The binder covers a largely helical surface of its target, an AcrR-family DNA-binding transcriptional regulator from Thermomonosporaceae. Methionine, leucine, alanine and phenylalanine side chains lie there among polar and charged ones. The binder itself is a helical miniprotein of 86 residues.

Target sequence: MTATAPETGSTGPGPQPPGRRERKKQRTREALVDAAFTLFAEKGFDATTVEEIADAVDVSSRTFFRYFASKEDVALTFQEEQTRAVMAALAERPPDEPIMTALRHTVVEIARACEAGELGFEPGRFECMLTMMSDSPSLMAGSLEHAQRKQALLVEIIGRRMGLDPDEDLRPHVVAAATTCAFQASADVASRLGGKFSTLSETVDQAFAILENGLNEPSRPAG

Starting binder: SSSFSRDDDDEEILYLLRKARRAFRQGKGKELYRYAEQAMFHFRFNGSDKEHAEEILELLFDMARDPPGKEIFKELARDFAWSILF

Computed backbone of the complex, before any changes:
């Protein structure tokens, strides 16, 4: 019994939804990612082979290479999914919403998905990713490159929402950087300080409320 | 003449690489950590030469074989992974 079904062709004129063949490809790709991270968590990144990942999904190593160039690429596409989720959530916000309000809702939605174990935060996977990055300079460098591409895309989307050209206006760059750094600060605070903050999403919500209200607070009270 | 020019960022990465190499030769793990962190910041927000950033990280990996370098690198990796996954 084969896992491959006959392809379904396009029907009718105009755009068509993805067929069974395309959904099967996506499921196979996702299964390879899930298998890879399971093995990375169980026996470590260096000890895991492409053959083992492929075997766990009942495909050949040749089939694995149709989806990924390497073990490292599996982790990088993990980051692509998170980036796609951020951009999709921001795109769904009302177009007349103030930019920091739209970003606040976006990042809270992403934080809630992370708390629910989605977007690659299944049990143990985040710790596995930390271990992998500490063991692989090339993976760390590739993750840096992805993060830069994500930042550039965020600048472009924010610029469009604000009606500003990022090549001629600093504001989309500042808003994007503030968003990224506030999210980072929230995650770091939630991790390092423990029970002072209940959840990542609650911490992120508070951080972005601070941004919405402005940062120009007095340095200290008068006398 | 934007403050966001890639040529200016590439020059900053090369400067950080020279500093990282010096810190590595001198066994100054905290300085190496700071230069690696600065290179990652430049990558994150400005775009840069991936190869040079990877070289800086490889120097940190070499120092991470024994304490205290191992703990410095684990802290860097954790902070970076945290930032790129959100």
């Amino acid at each position: 019994m084969t896992a491959t079904a006959p392809e379904t062709g396009s029907t009718g004129p105009g755009p068509q939804p993805p067929g069974r063949r395309e959904r099967k490809k996506q499921r196979t790709r996702e299964a390879l990612v899930d298998a890879a991270f399971t093995l990375f968590a169980e026996k470590g990144f260096d000890a895991t082979t492409v053959e083992e990942i492929a075997d766990a999904v009942d495909v050949s190593s040749r089939t694995f290479f149709r989806y990924f160039a390497s073990k490292e690429d599996v982790a990088l596409t993990f980051q692509e999914e998170q980036t796609r989720a951020v951009m999709a959530a921001l795109a769904e916000r009302p177009p007349d919403e103030p930019i920091m309000t739209a970003l606040r809702h976006t990042v809270v939605e992403i934080a809630r998905a992370c708390e629910a174990g989605e977007l690659g935060f299944e049990p143990g996977r985040f710790e596995c990713m930390l271990t992998m990055m500490s063991d692989s300079p090339s993976l760390m460098a590739g993750s840096l490159e992805h993060a830069q591409r994500k930042q550039a895309l965020l600048v472009e989307i924010i610029g469009r929402r604000m009606g500003l050209d990022p090549d001629e206006d600093l504001r989309p760059h500042v808003v994007a950087a503030a968003t990224t750094c506030a999210f980072q600060a929230s995650a770091d605070v939630a991790s390092r300080l423990g029970g002072k903050f209940s959840t990542l999403s609650e911490t992120v919500d508070q951080a972005f409320a601070i941004l919405e209200n402005g940062l120009n607070e007095p340095s200290r009270p008068a006398g | 003449s934007s403050s966001f020019s890639r040529d200016d960022d590439d020059e900053e990465i090369l400067y950080l690489l020279r500093k990282a190499r010096r810190a590595f030769r001198q066994g100054k793990g905290k300085e190496l950590y700071r230069y690696a962190e600065q290179a990652m910041f430049h990558f994150r927000f400005n775009g840069s030469d991936k190869e040079h950033a990877e070289e800086i990280l490889e120097l940190l990996f070499d120092m991470a074989r024994d304490p205290p370098g191992k703990e410095i690198f684990k802290e860097l990796a954790r902070d970076f992974a945290w930032s790129i996954l959100f």

All structures and outcomes here are computed predictions, untested by experiment. Each variant is made from the running best and compared with it, beginning with the starting binder. Substitutions always refer to the binder.

## Variant 1: R44I

Binder R44, in helix 2, rests against target A147. What happens when R44I replaces it with a branched hydrocarbon?

Result: Predicted binding is stronger, and R44I is carried forward. Isoleucine keeps the contact with A147 and adds target L144. Both are nonpolar, so they probably suit it better than a charged arginine.

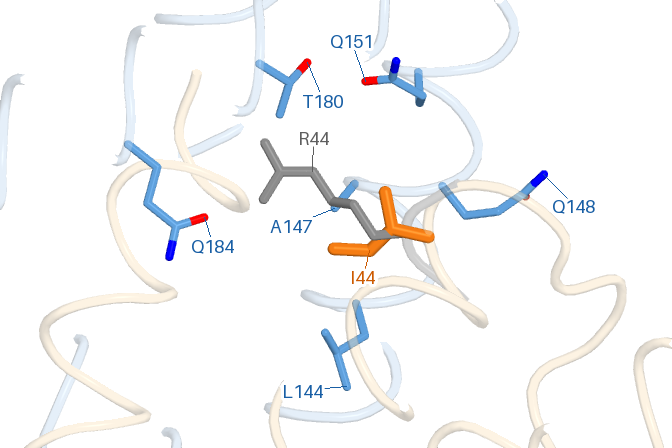
R44I near target L144 and A147, with the old side chain gray, the new one orange and target residues blue. Dashes in these pictures mark polar contacts in a single prediction; only those that persist from model to model count as bonds in the text.

## Variant 2: F45R

Next along helix 2, how does F45R, an exchange of an aromatic ring for a positive charge, affect the design?

Result: It is predicted to diminish binding, so F45 stays. The phenylalanine lies against target Q151, A177 and T180, whereas the arginine variant cannot be placed reliably on the target. The ring may help to seat the binder.

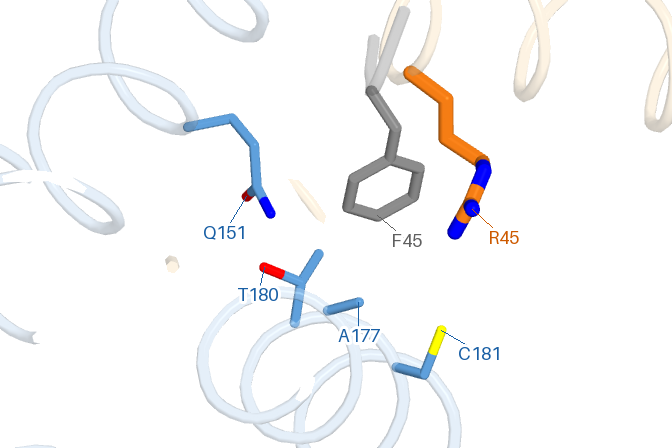
F45R with target Q151, A177, T180 and C181.

## Variant 3: I44Q

What does I44Q do by making position 44 polar but uncharged?

Result: This is a predicted loss, and I44 remains. Isoleucine touches target L144 and A147; with glutamine, the binding arrangement is uncertain. A plausible reading is that an amide covers this nonpolar patch poorly.

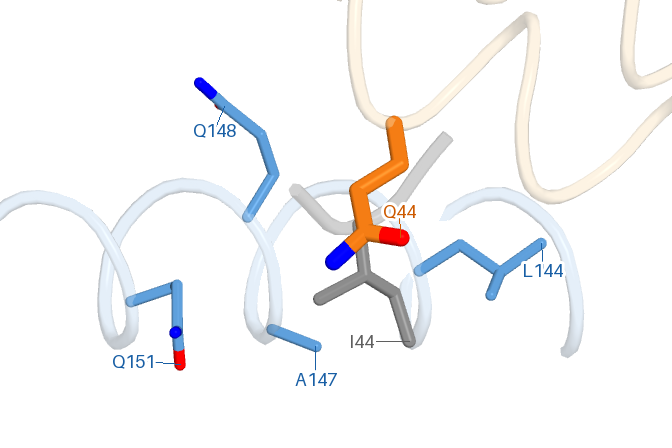
I44Q with target L144, A147, Q148 and Q151.

## Variant 4: F45K

How does F45K, which brings in a slender, flexible lysine, compare with the running best?

Result: Predicted binding is weaker, and F45 is kept. No dependable structure shows what replaces the ring's contacts with target Q151, A177 and T180. Together with F45R, this suggests that a long cationic side chain is a poor substitute here.

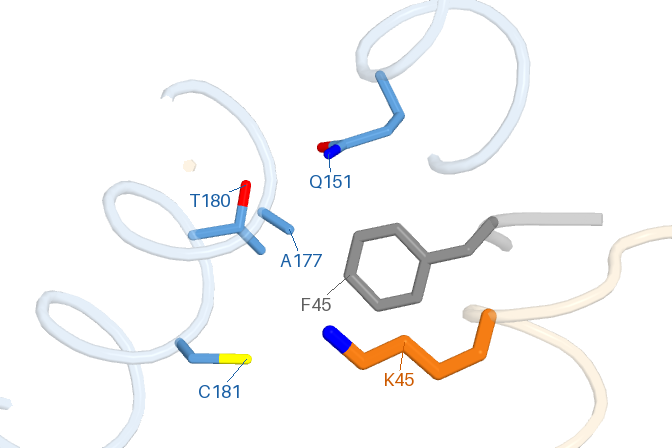
F45K beside target Q151, A177, T180 and C181.

## Variant 5: F73Y

Binder F73, in helix 4, touches target S134. What follows when F73Y adds a hydroxyl to its ring?

Result: The substitution is predicted to boost binding and joins the running best. Tyrosine keeps S134, reaches target P137 and M140, and hydrogen-bonds to the backbone of target M133. Phenylalanine's side chain cannot make that bond, which makes the hydroxyl a likely source of the benefit.

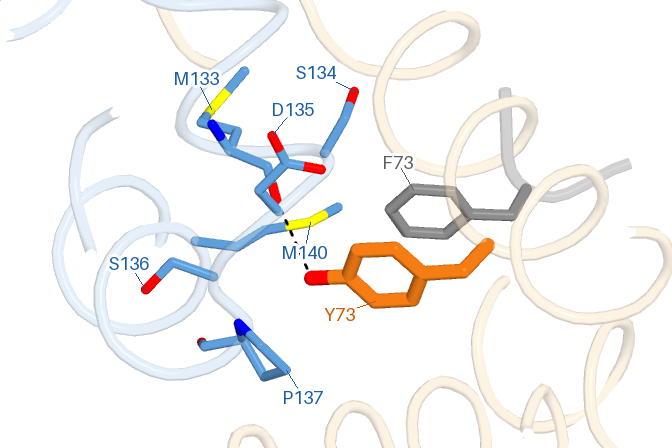
F73Y among target M133, S134, P137 and M140.

## Variant 6: F45Y/Y73L/A77I

F45Y/Y73L/A77I adds a hydroxyl in helix 2 while removing a ring and enlarging an alanine in helix 4. What is the combined effect?

Result: The combination gives a predicted loss, and none of it is kept. Binder Y45 retains target A177, T180 and C181 but loses Q151. Binder L73 only grazes target S134, giving up the hydrogen bond to M133 and the contacts with P137 and M140. Binder I77 adds target M133 to its neighbors S134 and M140. Removing Y73 is a reasonable suspect, but the three effects cannot be separated.

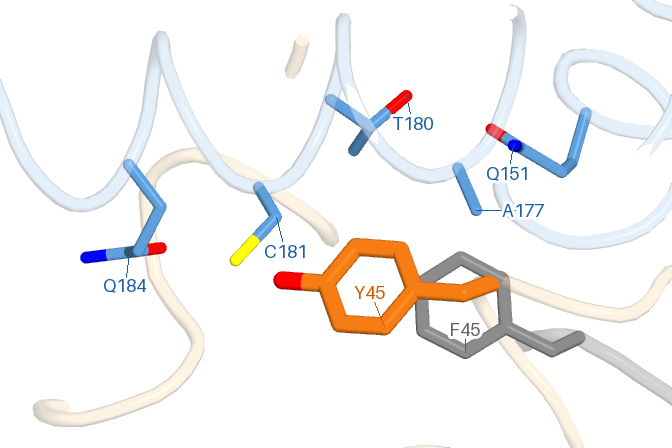
F45Y with target Q151, A177, T180 and C181.

## Variant 7: L85I

Near the end of helix 4, L85I moves a side-chain branch closer to the backbone. What comes of changing shape without changing size?

Result: Predicted binding weakens, so L85 stays. Leucine reaches target F78, Q79, F126, M129 and M133, while isoleucine holds only F126. This mostly hydrophobic pocket appears to select for shape as well as greasiness.

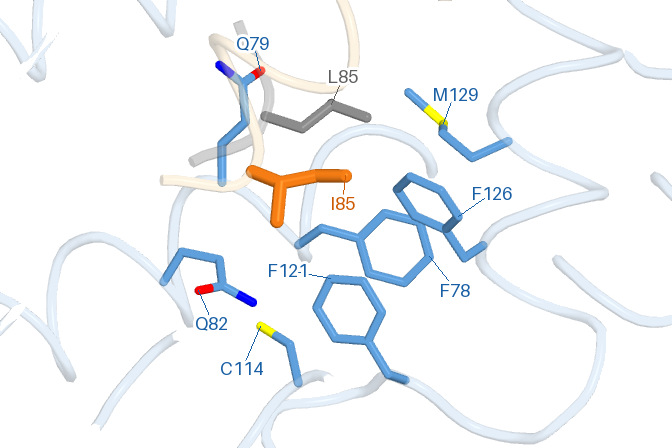
L85I among target F78, Q79, F126 and M129.

## Variant 8: L76M

What happens when L76M puts a flexible, unbranched side chain into helix 4?

Result: It is predicted to diminish binding, and L76 is retained. Leucine leans on target M140, but methionine finds no lasting partner. Its extra flexibility may make that contact harder to hold.

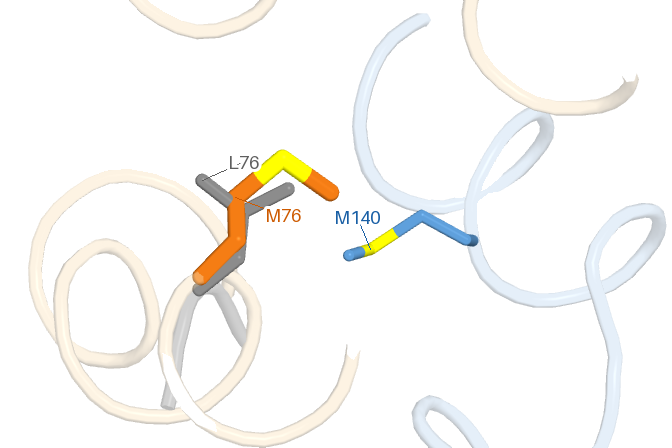
L76M next to target M140.

## Variant 9: A77P

Binder A77 faces target S134 and M140. How does the design respond to A77P, which places a proline in helix 4?

Result: A predicted gain makes this the running best. Proline keeps only S134, but the binder shifts, bringing its F41 against target Q184 and its I44 against target A147 and Q151, while some other contacts lapse. Proline's own contacts do not explain the gain; the repositioning might.

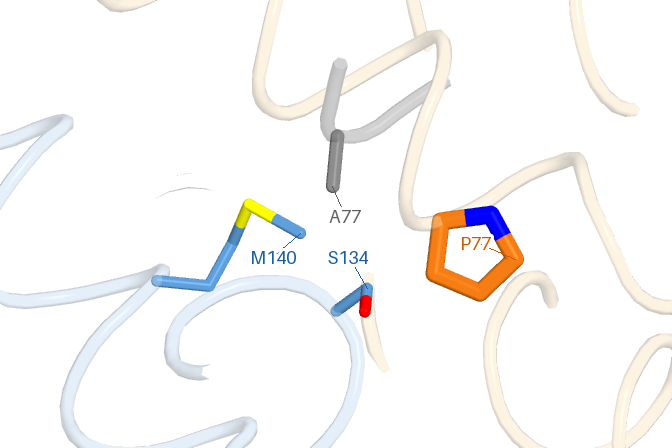
A77P near target S134 and M140, with the old binder laid onto the new pose.

## Variant 10: L85I with P77 present

With P77 now in the binder, what does L85I do?

Result: Predicted binding is much weaker, and leucine again stays. Isoleucine keeps target Q79 and F126 and picks up Q82, but loses F78, L130 and M133 as the binder moves. Losses in two backgrounds strengthen the inference that leucine's shape fits this pocket better.

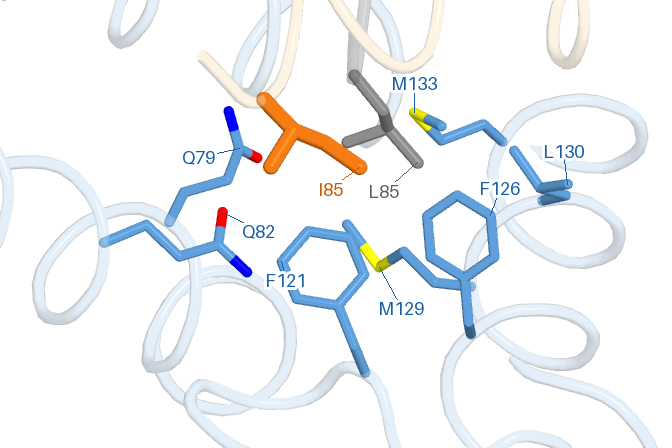
L85I with target Q79, Q82, F126, L130 and M133.

## Variant 11: A81F

Binder A81, in helix 4, sits against target M133 and M140. What is the effect of a large ring here, through A81F?

Result: The predicted loss is large, so A81 remains. Phenylalanine touches target F78, F126, M129, L130 and M133, yet the binder shifts. Its W82 leaves target L130 and S191, and its S83 loses a backbone hydrogen bond to target Q184. The ring seems to gain its contacts by displacing its neighbors.

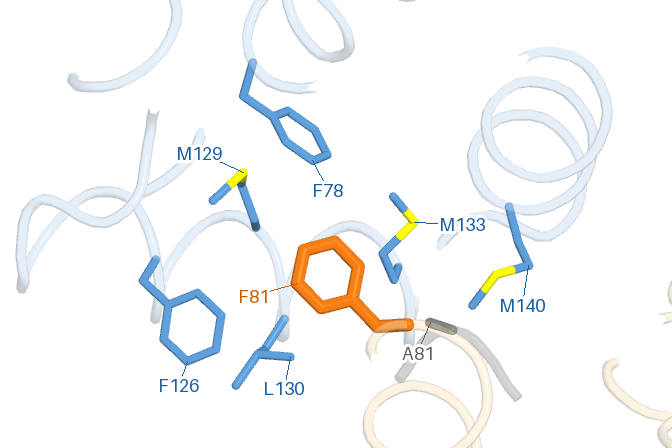
A81F among target F78, F126, M129, L130, M133 and M140.

## Variant 12: A53K

Binder A53, in helix 3, has no regular contact with the target. What changes when A53K gives it length and a positive charge?

Result: The substitution is predicted to diminish binding sharply and is set aside. Lysine touches target L144, hydrogen-bonds to Q148 and forms a salt bridge with E145. Meanwhile, binder K50 loses its own bridge to E145, and binder F41 and A81 lose target Q184 and M140, respectively. The lysines may compete for one partner, though that hardly explains so large a loss.

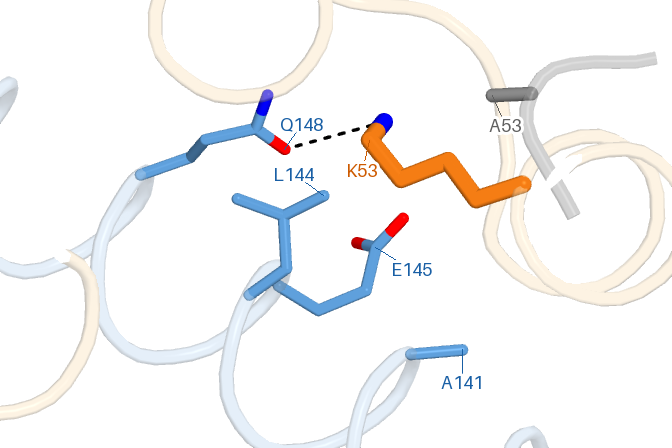
A53K near target L144, E145 and Q148, with the old binder laid onto the new pose.

## Variant 13: A81S

How does A81S fare, keeping position 81 small while making it polar?

Result: Predicted binding is far weaker, and alanine is kept. Alanine nestles against target M133 and M140, but the serine variant has no trustworthy placement. Burying a hydroxyl among methionines is probably costly, and serine also favors helices less.

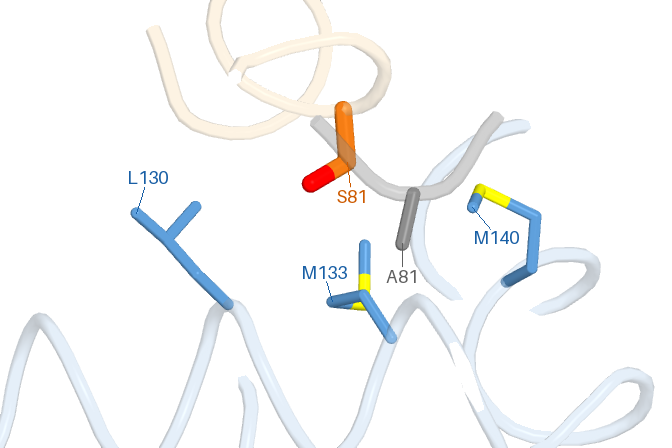
A81S with target L130, M133 and M140.

## Variant 14: W82Y

What does W82Y, a move to a smaller aromatic side chain in helix 4, do to the interface?

Result: Predicted binding is about the same, and the running best keeps W82. Tyrosine preserves the contacts with target F126 and L130 and drops S191. Either ring seems able to cover this hydrophobic spot.

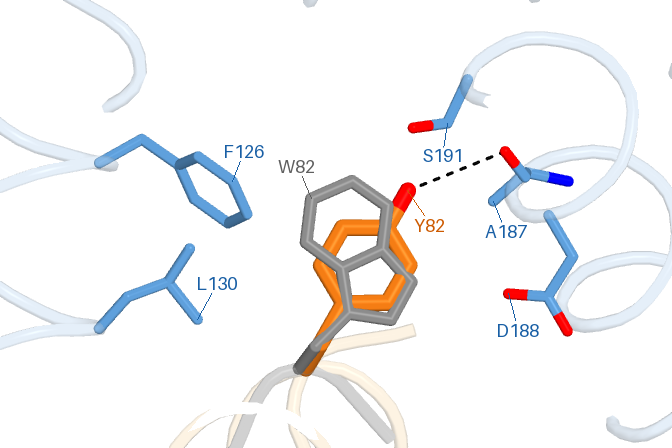
W82Y beside target F126, L130 and S191.

## Variant 15: F61A

Binder F61 projects from helix 3. What happens when F61A trims it to a methyl group?

Result: A large predicted loss leaves F61 in place. The ring spans target S134, D135, S136, P137 and M140, whereas alanine reaches only P137. The binder also shifts, and its K50 parts from target E145, suggesting that the ring helps to set the overall orientation.

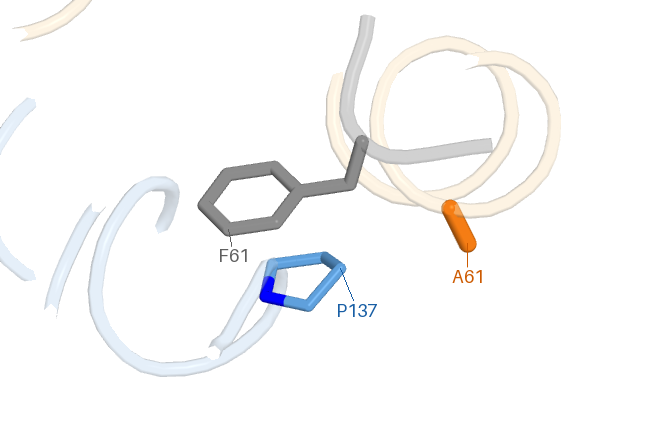
F61A at target P137, with the old binder laid onto the new pose.

## Variant 16: K50N

In helix 3, K50N swaps a lysine for a shorter, neutral amide. How does the design respond?

Result: This is predicted to diminish binding greatly, so K50 stays. Asparagine still touches target E145 but cannot form lysine's salt bridge. New backbone hydrogen bonds from binder F43 and S48 to target Q148 apparently do not make up for the missing charge pair.

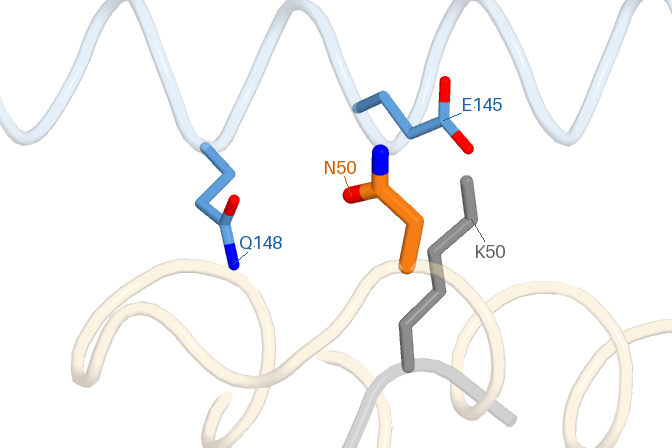
K50N with target E145 and Q148.

## Variant 17: S48P/A53K/P77V

S48P/A53K/P77V puts proline in a loop, lysine in helix 3 and valine in helix 4. What do they do together?

Result: Predicted binding is stronger, and all three are carried forward. Binder P48, like the serine before it, makes no persistent target contact. Binder K53 pairs with target E145 and hydrogen-bonds to Q148, while binder V77 adds target M133 and M140 to S134. The binder shifts, and its Y73 regains the hydrogen bond to the M133 backbone. A53K alone gives a large predicted loss, so its effect appears to depend on context, but no single substitution can take the credit.

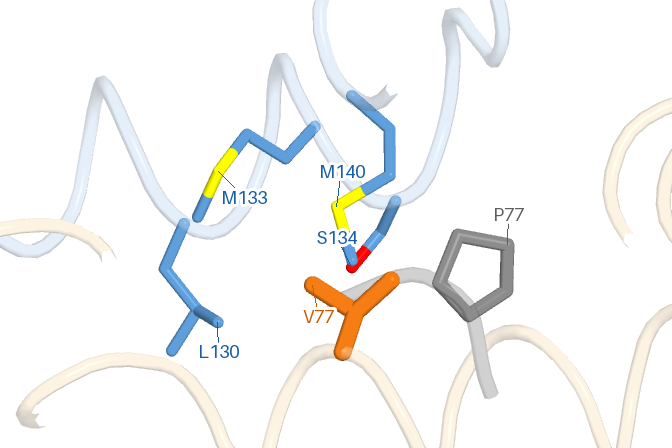
P77V near target M133, S134 and M140, with the old binder laid onto the new pose.

## What the target wants

The overall best is variant 17, which carries R44I/S48P/A53K/F73Y/A77V relative to the start. Its predicted binding is far stronger than the starting binder's, and its interface is modelled with confidence.

Final binder: SSSFSRDDDDEEILYLLRKARRAFRQGKGKELYRYAEQAMFHFIFNGPDKEHKEEILELLFDMARDPPGKEIYKELVRDFAWSILF

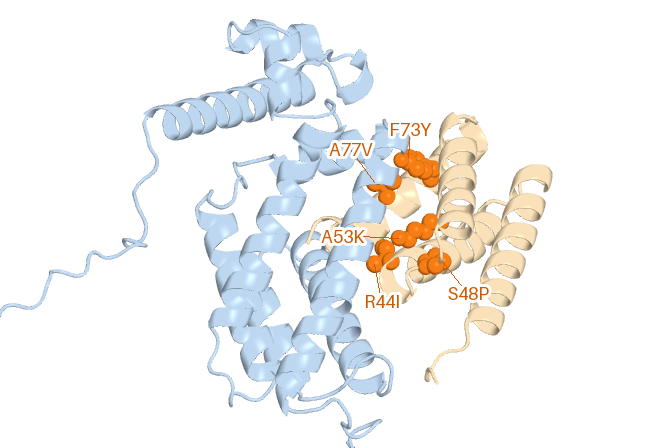
The final complex, with the target pale blue, the binder pale orange and side chains that differ from the start as orange spheres.

The predictions favor a mostly hydrophobic interface with a few well-placed polar groups. In binder helix 2, they favor nonpolar I44 against target L144 and A147, and aromatic F45 against target Q151, A177 and T180. In helix 3, they favor the F61 ring over target P137 and a lysine within reach of target E145, supplied first by position 50 and finally by 53.

Helix 4 and the tail carry much of the remaining interface. Binder Y73 offers a hydroxyl to the target backbone, position 81 does best small and nonpolar, 82 accepts tryptophan or tyrosine, and 85 prefers leucine in the pocket around target F78 and F126. Binder V77 covers target M133 and M140, though its support comes only from a combination. Binder I84 and F86 add hydrophobic contacts, and D79 and S83 hydrogen-bond to target Q184, but no variant tests these four.

The predictions argue against glutamine at binder position 44, positive charge at 45, alanine at 61, methionine at 76, a bulky or polar residue at 81 and isoleucine at 85. They also disfavor leaving target E145 without a positive partner, or adding the second lysine at 53 with no accompanying change.